Designing a nanobody against the phosphocarrier protein HPr

The target is phosphocarrier protein HPr from a Deltaproteobacteria bacterium: MIVEETFEIVNEKGMHARAAGKVVALAKQFESEIYLIKDGNAVDAKSILEMMTLAAAKGSKVTVRAEGRDAQTAVAAIGAVIEDKFGEEA

The starting nanobody, numbered sequentially like the target, is: QVQLVETGGGLVQAGGSLRLSCAASGSISSIIVVGWFRQAPGKEREFVATIFVDLGVAYYADSVKGRFTISRDNGKNMVYLQMHSLKPEDTAIYYCAAADSPEFLTEEDYDYWGQGTQVTVSS

The predicted pose of the binder on its target:
């Protein structure tokens, strides 16, 4: 089971340390392997070190890809965090 | 064992607002998600919204995005569904549900259920 969907980064600060930490914490709830892909570069969504290298600014397109039995739910949950600006006001 | 009790249902005019509450008790430390489902007369129960209780991350059905907000309190034993811009088609019995796993999209994903609270939206 492979599921992927592309989202736009909409918060002012983009995927900085606090945002990446929230994604990592959520991703670790799922059994699926989960990657964030930007400009052909894939990072493990369960690794804070890799996530910090993604450099996804506001306006960037990021693809969330999950492989596993809970892949559909994982992509849906991580996409919701991105669309909610990682819980930031702006 | 987990018990869930919904409150806050009632009658409201279209365009109005209601806030539903779900009180959880029992062995709640293992709960990962709490969500809301609704069942209109003659229809199947449908997903409305869910929240990852420790993380505060929320997911919404498309039909309620922008109108409903799910949240939880600091103790994580109370989950709220704030409903705005209510429409007659939102009329349903609303059920609180909880699960020990991160799956949340279908009613089969949830282990514990409340008895429901009626929401009626008049035109």
């Amino acid at each position: 089971m492979i599921v992927e969907e592309t989202f736009e980064i909409v918060n002012e600060k983009g995927m900085h340390a606090r945002a990446a930490g929230k994604v990592v914490a959520l991703a670790k709830q799922f059994e699926s392997e989960i990657y964030l892909i930007k400009d052909g570069n894939a990072v493990d969504a369960k690794s804070i070190l890799e996530m910090m290298t993604l450099a996804a600014a506001k306006g960037s397109k990021v693809t969330v890809r999950a492989e596993g039995r809970d892949a559909q739910t994982a992509v849906a949950a991580i996409g919701a965090v991105i669309e909610d600006k990682f819980g930031e006001e702006a | 064992q987990v018990q869930l009790v919904e409150t806050g249902g009632g009658l409201v005019q279209a365009g109005g607002s209601l806030r539903l509450s779900c009180a959880a008790s029992g062995s709640i430390s293992s709960i990962i998600v709490v969500g809301w489902f609704r069942q209109a007369p003659g229809k199947e129960r449908e997903f409305v919204a869910t929240i990852f209780v420790d993380l505060g991350v929320a997911y919404y059905a498309d039909s309620v995005k922008g109108r409903f907000t799910i949240s939880r309190d600091n103790g994580k034993n109370m989950v709220y569904l704030q409903m705005h811009s209510l429409k007659p088609e939102d009329t349903a019995i609303y059920y609180c549900a909880a699960a020990d796993s991160p799956e949340f999209l279908t009613e089969e994903d949830y282990d514990y259920w409340g008895q429901g609270t009626q929401v009626t939206v008049s035109s």

Every structure and every effect on binding described here is a computed prediction, and none has been measured.

Phe104, in the nanobody's CDR3 loop, rests against Thr73 and Ala77 on a target helix. Would the binder be predicted to bind better or worse after Phe104→His?

Result: Much worse. The variant cannot be placed on the target with confidence. Histidine is smaller and more polar than phenylalanine, and probably covers this patch of methyl groups poorly. The starting design remains the current lead.

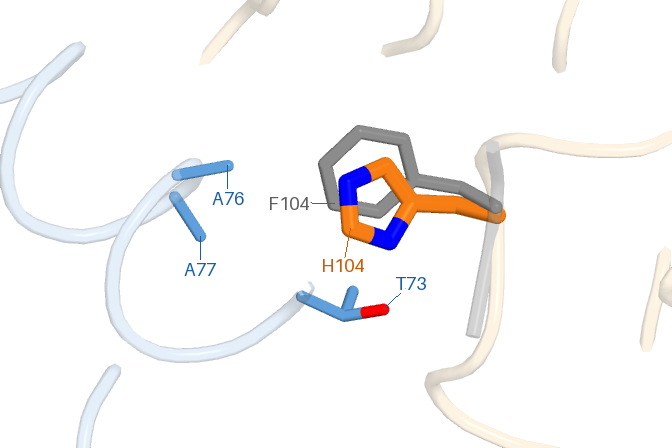
Phe104→His, overlaid on the earlier pose near target Thr73, Ala76 and Ala77, with the old side chain gray, the new one orange and target residues blue. These views use one predicted model apiece and draw its polar contacts as dashes; a bond that most other predictions lack is treated as absent in the text.

The binder's Ile32, in CDR1, only grazes the target's Gln29. Is Ile32→Ser a substitution you would expect to regret ordering?

Result: Probably, since predicted binding gets worse and the pose becomes uncertain. So light a contact hardly explains the loss, though isoleucine may help support the neighboring loops.

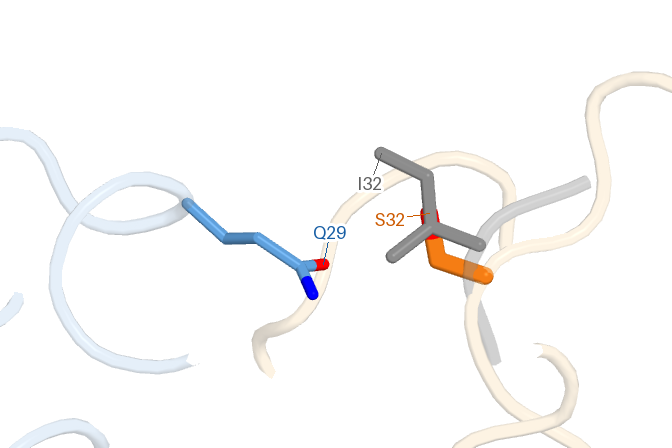
Ile32→Ser beside the target's Gln29.

In CDR2, the binder's Leu55 lies on the target's helical residues Ala25 and Leu26, while its Phe104 covers Thr73 and Ala77. Is a design with Leu55→Asp and Phe104→Trp predicted to be stronger or weaker than the current lead?

Result: Far weaker, with no reliable pose. Aspartate brings a charge to a nonpolar patch, and tryptophan may be too bulky for its site. Either or both could be responsible.

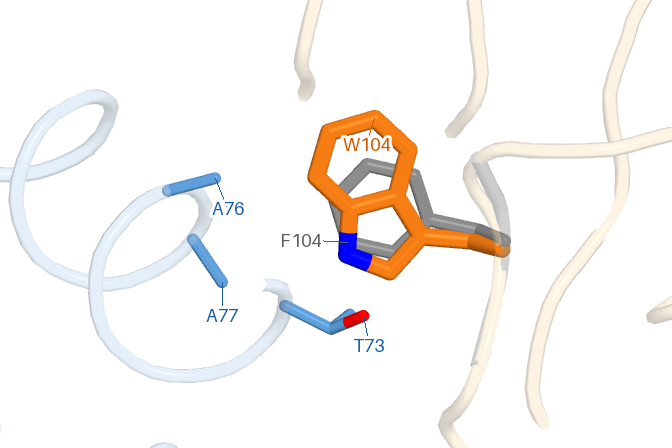
Phe104→Trp, overlaid on the earlier pose near target Thr73, Ala76 and Ala77.

The binder's Tyr59, also in CDR2, leans on the target's Ala76. What is the likely effect of Tyr59→Ser?

Result: Likely a loss in binding, and the model is unsure where the binder sits. Serine keeps a hydroxyl but gives up the ring, which is probably what covers the alanine.

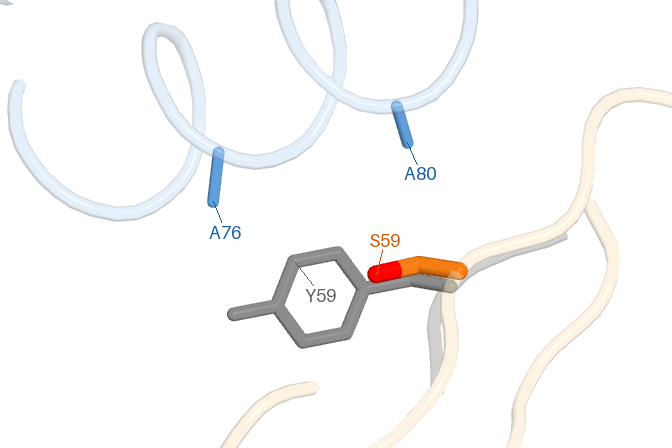
Tyr59→Ser near the target's Ala76 and Ala80.

The binder's Leu55 touches target Ala25 and Leu26, and its Phe104 touches Thr73 and Ala77. Should the pairing of Leu55→Phe and Phe104→Pro be avoided?

Result: Yes, predicted binding drops steeply and no clear docking position emerges. Proline removes an aromatic surface and constrains the CDR3 backbone, while phenylalanine changes the shape at 55. This design alone cannot separate the two effects.

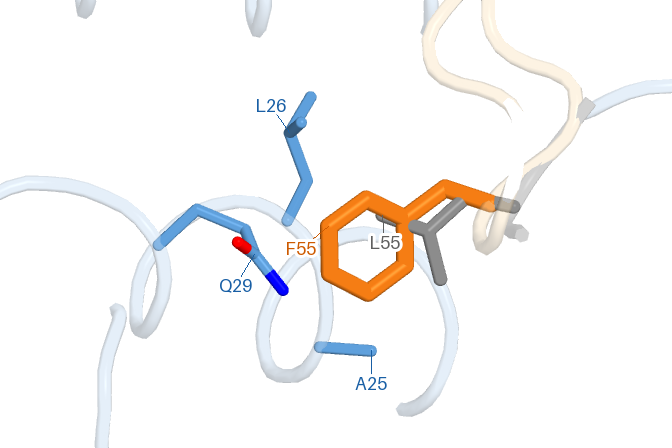
Leu55→Phe, overlaid on the earlier pose near target Ala25, Leu26 and Gln29.

Phe104→Tyr adds just a hydroxyl to the binder ring that meets target Thr73 and Ala77. Would you expect better or worse binding?

Result: Far worse, apparently, and the predicted pose is no longer dependable. The hydroxyl may be crowded, or buried without a hydrogen-bond partner. Taken with histidine, this suggests a close-fitting site that prefers an entirely nonpolar ring.

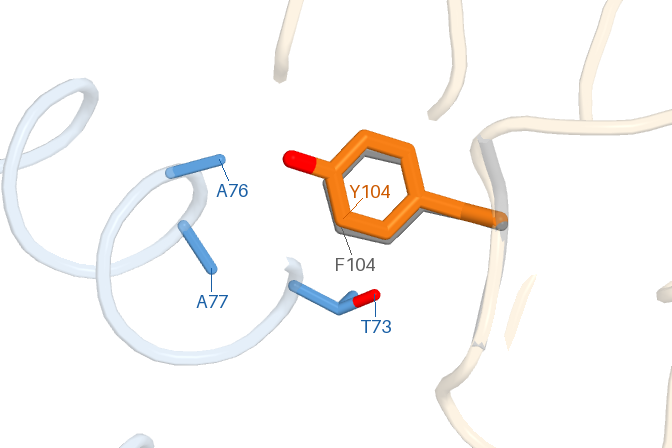
Phe104→Tyr, overlaid on the earlier pose near target Thr73, Ala76 and Ala77.

Leu55→Trp puts the largest side chain where the binder meets target Ala25 and Leu26. Going by the prediction, would you regret ordering it?

Result: Probably, as modelled binding declines and the binder's placement is in doubt. Tryptophan is hydrophobic, but its broad, rigid rings may sit less well on this helix than leucine's compact branch.

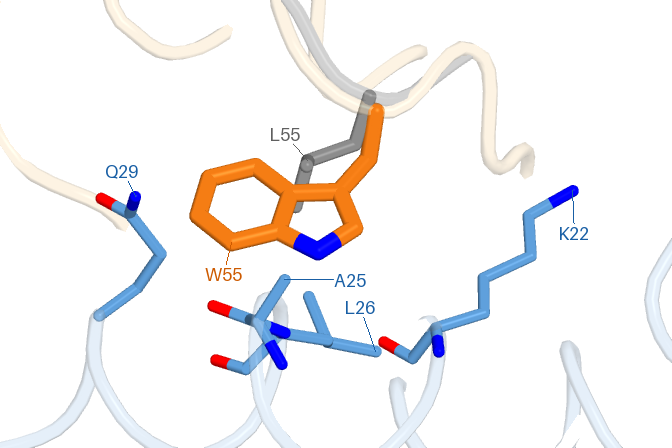
Leu55→Trp, overlaid on the earlier pose near target Lys22, Ala25, Leu26 and Gln29.

Now Leu55→Phe comes by itself, at the same contact with target Ala25 and Leu26. Is this variant a stronger or weaker predicted binder than the current lead?

Result: Weaker, again without a trustworthy pose. Both aromatic replacements lose to leucine, so shape seems to matter as well as hydrophobicity. The loss is smaller than when Phe104→Pro came with it, suggesting that the proline does harm of its own.

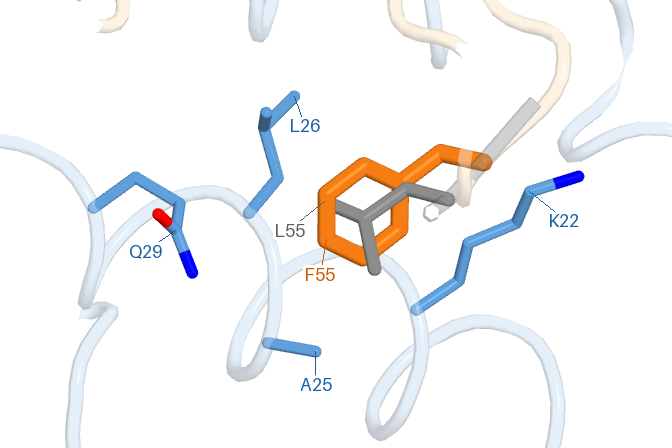
Leu55→Phe near the target's Lys22, Ala25, Leu26 and Gln29.

Tyr59→Ala trims the binder's ring over target Ala76 down to a methyl group. What is the likely effect?

Result: Likely a loss in binding, with the docking left unresolved. Polar serine and nonpolar alanine both fall short, which points to the missing bulk as the cause.

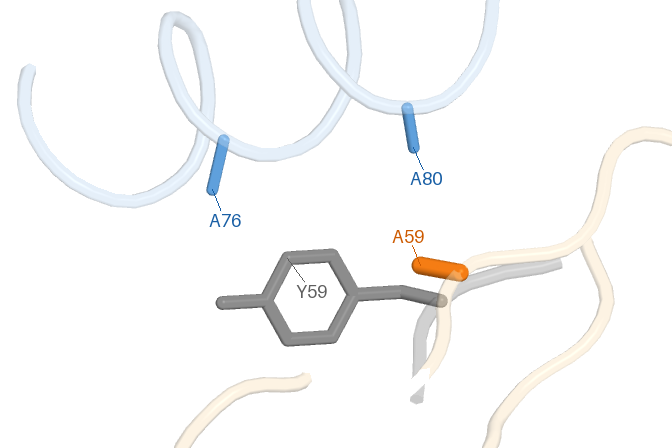
Tyr59→Ala near the target's Ala76 and Ala80.

The binder's Ala58 in CDR2 just brushes target Ala80, and its Pro102 in CDR3 nestles against Gln29 and Phe30, where a target helix gives way to a loop. Should Ala58→Ile with Pro102→Leu be avoided?

Result: Yes, computed binding falls sharply and the model cannot settle on a pose. Both side chains grow, so crowding is plausible at either site. The starting design is still the current lead.

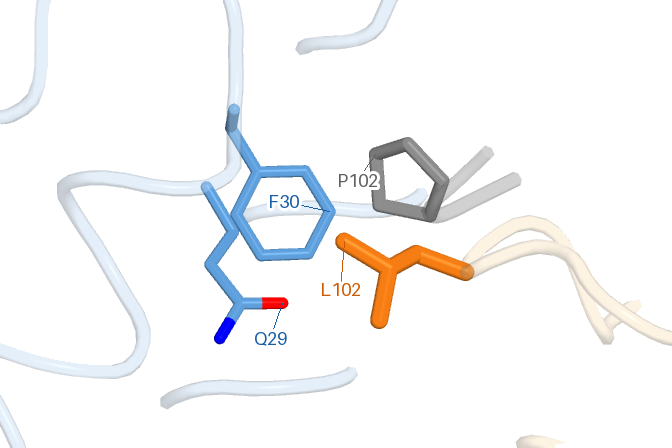
Pro102→Leu beside the target's Gln29 and Phe30.

The binder's Val57 in CDR2 touches target Val81, and its Glu103 in CDR3 lies against Asp70, a target loop residue of the same charge. Would predicted binding be better or worse after Val57→Phe and Glu103→Gln?

Result: Better, and the design becomes the current lead with both substitutions. Phe57 keeps the contact with target Val81 and extends to Lys22 and Leu26. Gln103 stays against Asp70, now uncharged, and hydrogen-bonds to Thr73. Elsewhere, the binder's Leu55 picks up target Gln29 and its Leu105 picks up Thr73, while its Phe52 loses Ala77. Wider nonpolar coverage and relief of charge repulsion are both plausible causes, and neither substitution can take the credit alone.

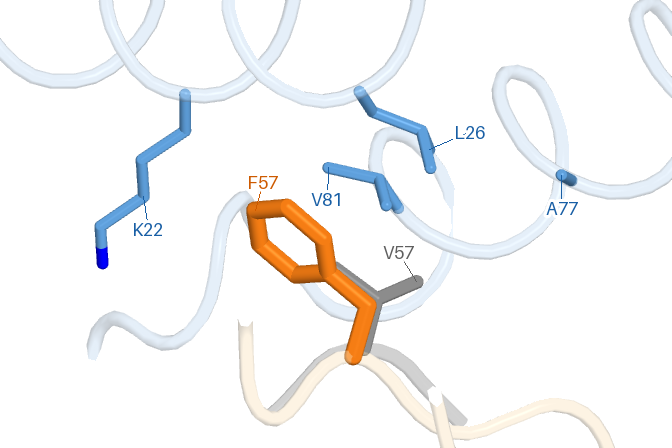
Val57→Phe among the target's Lys22, Leu26, Ala77 and Val81.

The binder's Pro102 sits against target Gln29 and Phe30. Is Pro102→Ala something you would expect to regret ordering?

Result: No, it improves predicted binding and joins the current lead. Ala102 touches the same target residues, so the contacts do not explain the gain. Perhaps losing the proline ring lets CDR3 settle more comfortably while a methyl group still fills the space.

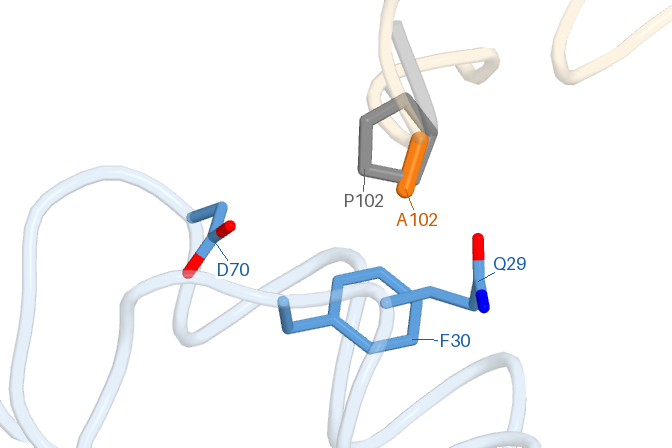
Pro102→Ala near the target's Gln29, Phe30 and Asp70.

The binder's Phe57 spans target Lys22, Leu26 and Val81. Is the Phe57→Ile variant predicted to be stronger or weaker than the current lead?

Result: Neither, it is about on par. Isoleucine reaches the same target residues, so an aromatic ring seems unnecessary for covering this patch. With nothing gained, the current lead keeps Phe57.

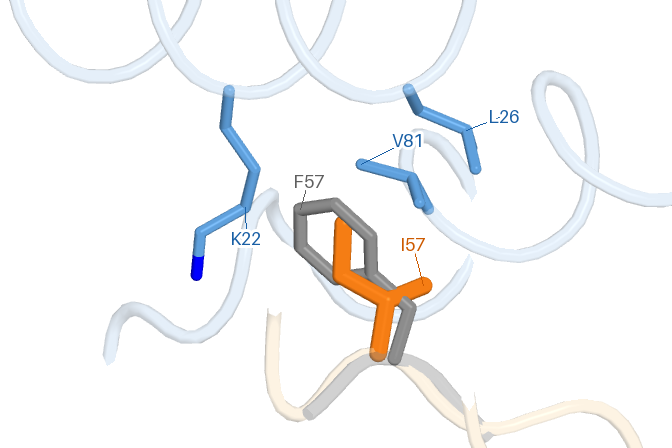
Phe57→Ile near the target's Lys22, Leu26 and Val81.

What is the likely effect of Phe57→Lys, at that same binder contact with target Lys22, Leu26 and Val81?

Result: Likely a large loss in binding, with no convincing pose. Lysine would bring a positive charge onto nonpolar residues and close to the target's own Lys22, so both burial and repulsion could work against it.

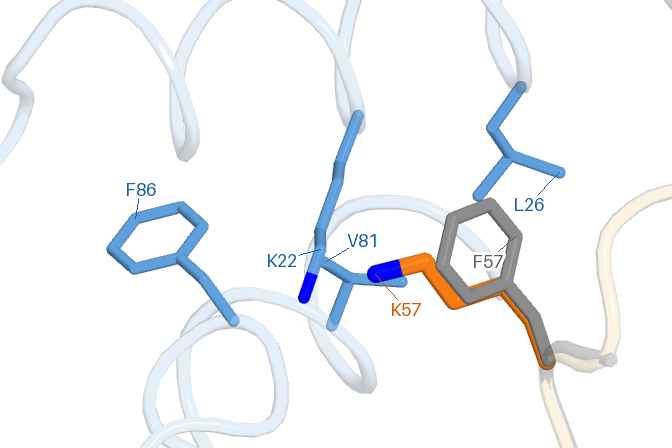
Phe57→Lys, overlaid on the earlier pose near target Lys22, Leu26, Val81 and Phe86.

The binder's Leu105, in CDR3, presses on target Thr73. Should Leu105→Ile be avoided?

Result: Yes, predicted binding drops a long way. Ile105 makes only glancing contact with Thr73. Although the two side chains are isomers, isoleucine branches nearer the backbone, which may shorten its effective reach or disturb the loop.

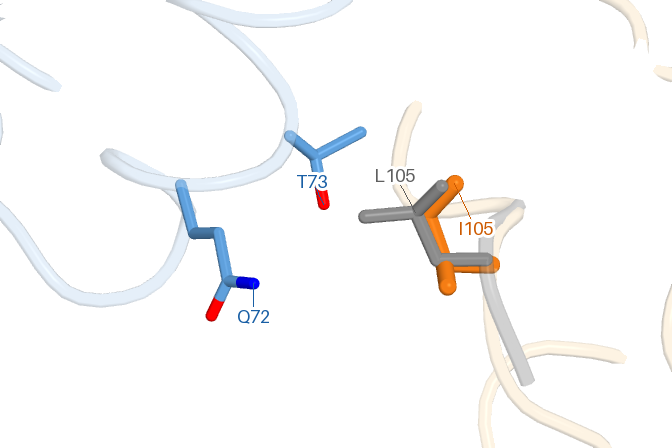
Leu105→Ile beside the target's Gln72 and Thr73.

In the current lead, Phe57 covers target Lys22, Leu26 and Val81, and Tyr59 covers target Ala76 and Ala80. Would the binder be expected to bind better or worse after Phe57→Leu and Tyr59→Leu?

Result: Much worse, and its position on the target becomes unclear. Since isoleucine is tolerated at 57 and the other replacements of Tyr59 lose ground, suspicion falls on the missing tyrosine. Neither leucine is tested alone, however.

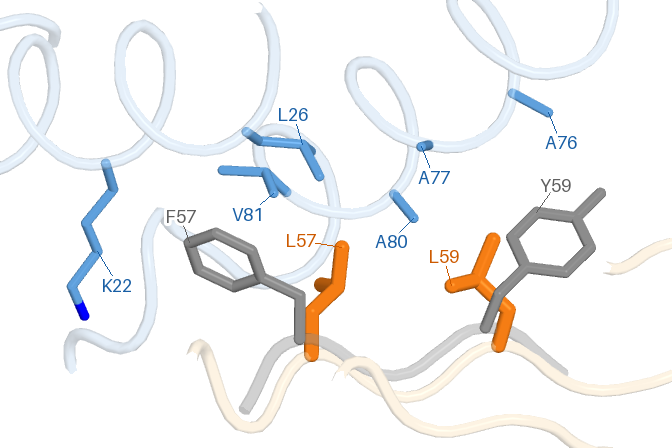
Phe57→Leu and Tyr59→Leu near the target's Lys22, Leu26, Ala76, Ala77, Ala80 and Val81.

The binder's Asp109, in CDR3, has no lasting contact with the target. Would you expect to regret ordering Asp109→Glu?

Result: No, modelled binding improves, and this design becomes the current lead. Glu109 forms a salt bridge with Arg69 in a target loop, and the binder's Gln103 gains a hydrogen bond to that arginine's backbone. The extra methylene probably carries the negative charge just far enough to meet its partner.

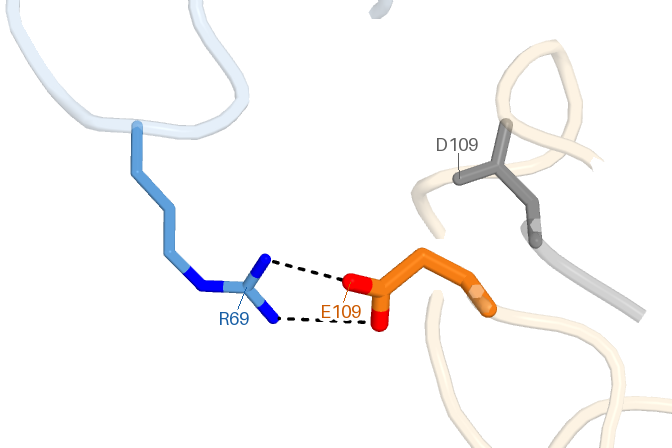
Asp109→Glu beside the target's Arg69.

The binder's Phe57 now rests on target Leu26, Ala77, Ala80 and Val81, and its Ala102 on Gln29 and Phe30. Is a design with Phe57→Tyr and Ala102→Gly a stronger or weaker predicted binder than the current lead?

Result: Far weaker, with no secure pose. Tyrosine adds a hydroxyl in nonpolar surroundings, while glycine removes a contacting methyl group and loosens the loop. Either could account for the loss, and neither is kept.

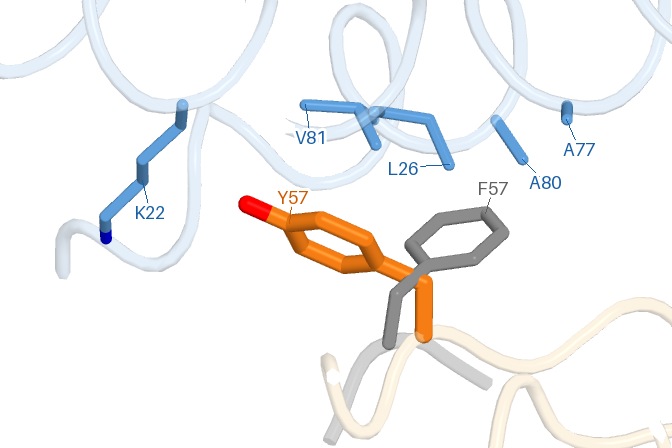
Phe57→Tyr near the target's Lys22, Leu26, Ala77, Ala80 and Val81.

The best design overall carries Val57→Phe, Pro102→Ala, Glu103→Gln and Asp109→Glu. It is predicted to bind far better than the starting nanobody, and its interface is modelled with confidence. Its sequence is: QVQLVETGGGLVQAGGSLRLSCAASGSISSIIVVGWFRQAPGKEREFVATIFVDLGFAYYADSVKGRFTISRDNGKNMVYLQMHSLKPEDTAIYYCAAADSAQFLTEEEYDYWGQGTQVTVSS

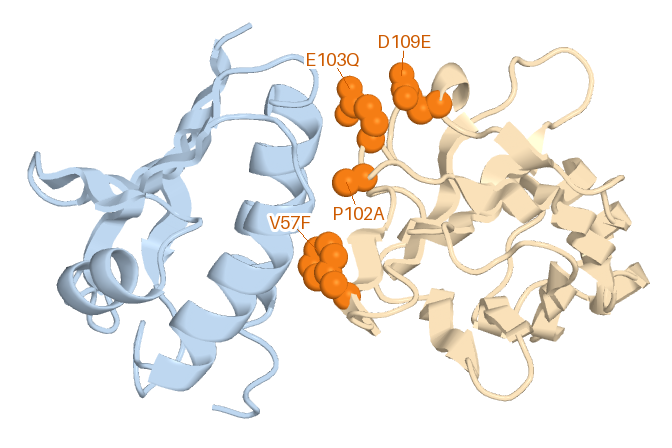
The whole final complex, with the target pale blue, the binder pale orange and the side chains that differ from the start as orange spheres.

On this target, the predictions favor well-fitted nonpolar side chains across the helical surface formed by Ala25, Leu26, Ala76, Ala77, Ala80 and Val81. In the binder's CDR2, that means leucine at 55, phenylalanine or isoleucine at 57, and the tyrosine ring at 59. Phe52, which is never varied, adds contact with target Leu26, Gln29 and Phe30. In CDR3, they favor a small alanine at 102 against target Gln29 and Phe30, phenylalanine at 104 over Thr73 and Ala77, and leucine at 105 against Thr73.

At the target's polar loop, the predictions favor a glutamate at binder position 109, long enough to reach Arg69. Neutral glutamine at 103 also appears well suited beside target Asp70, where it hydrogen-bonds to Thr73 and the Arg69 backbone, although its benefit is never isolated.

The predictions argue against a positive charge at binder position 57, aromatic rings at 55, small side chains at 59, polar rings at 104 and serine in place of Ile32. Even close relatives need caution, since tyrosine at 104 and isoleucine at 105 each bring a large predicted loss.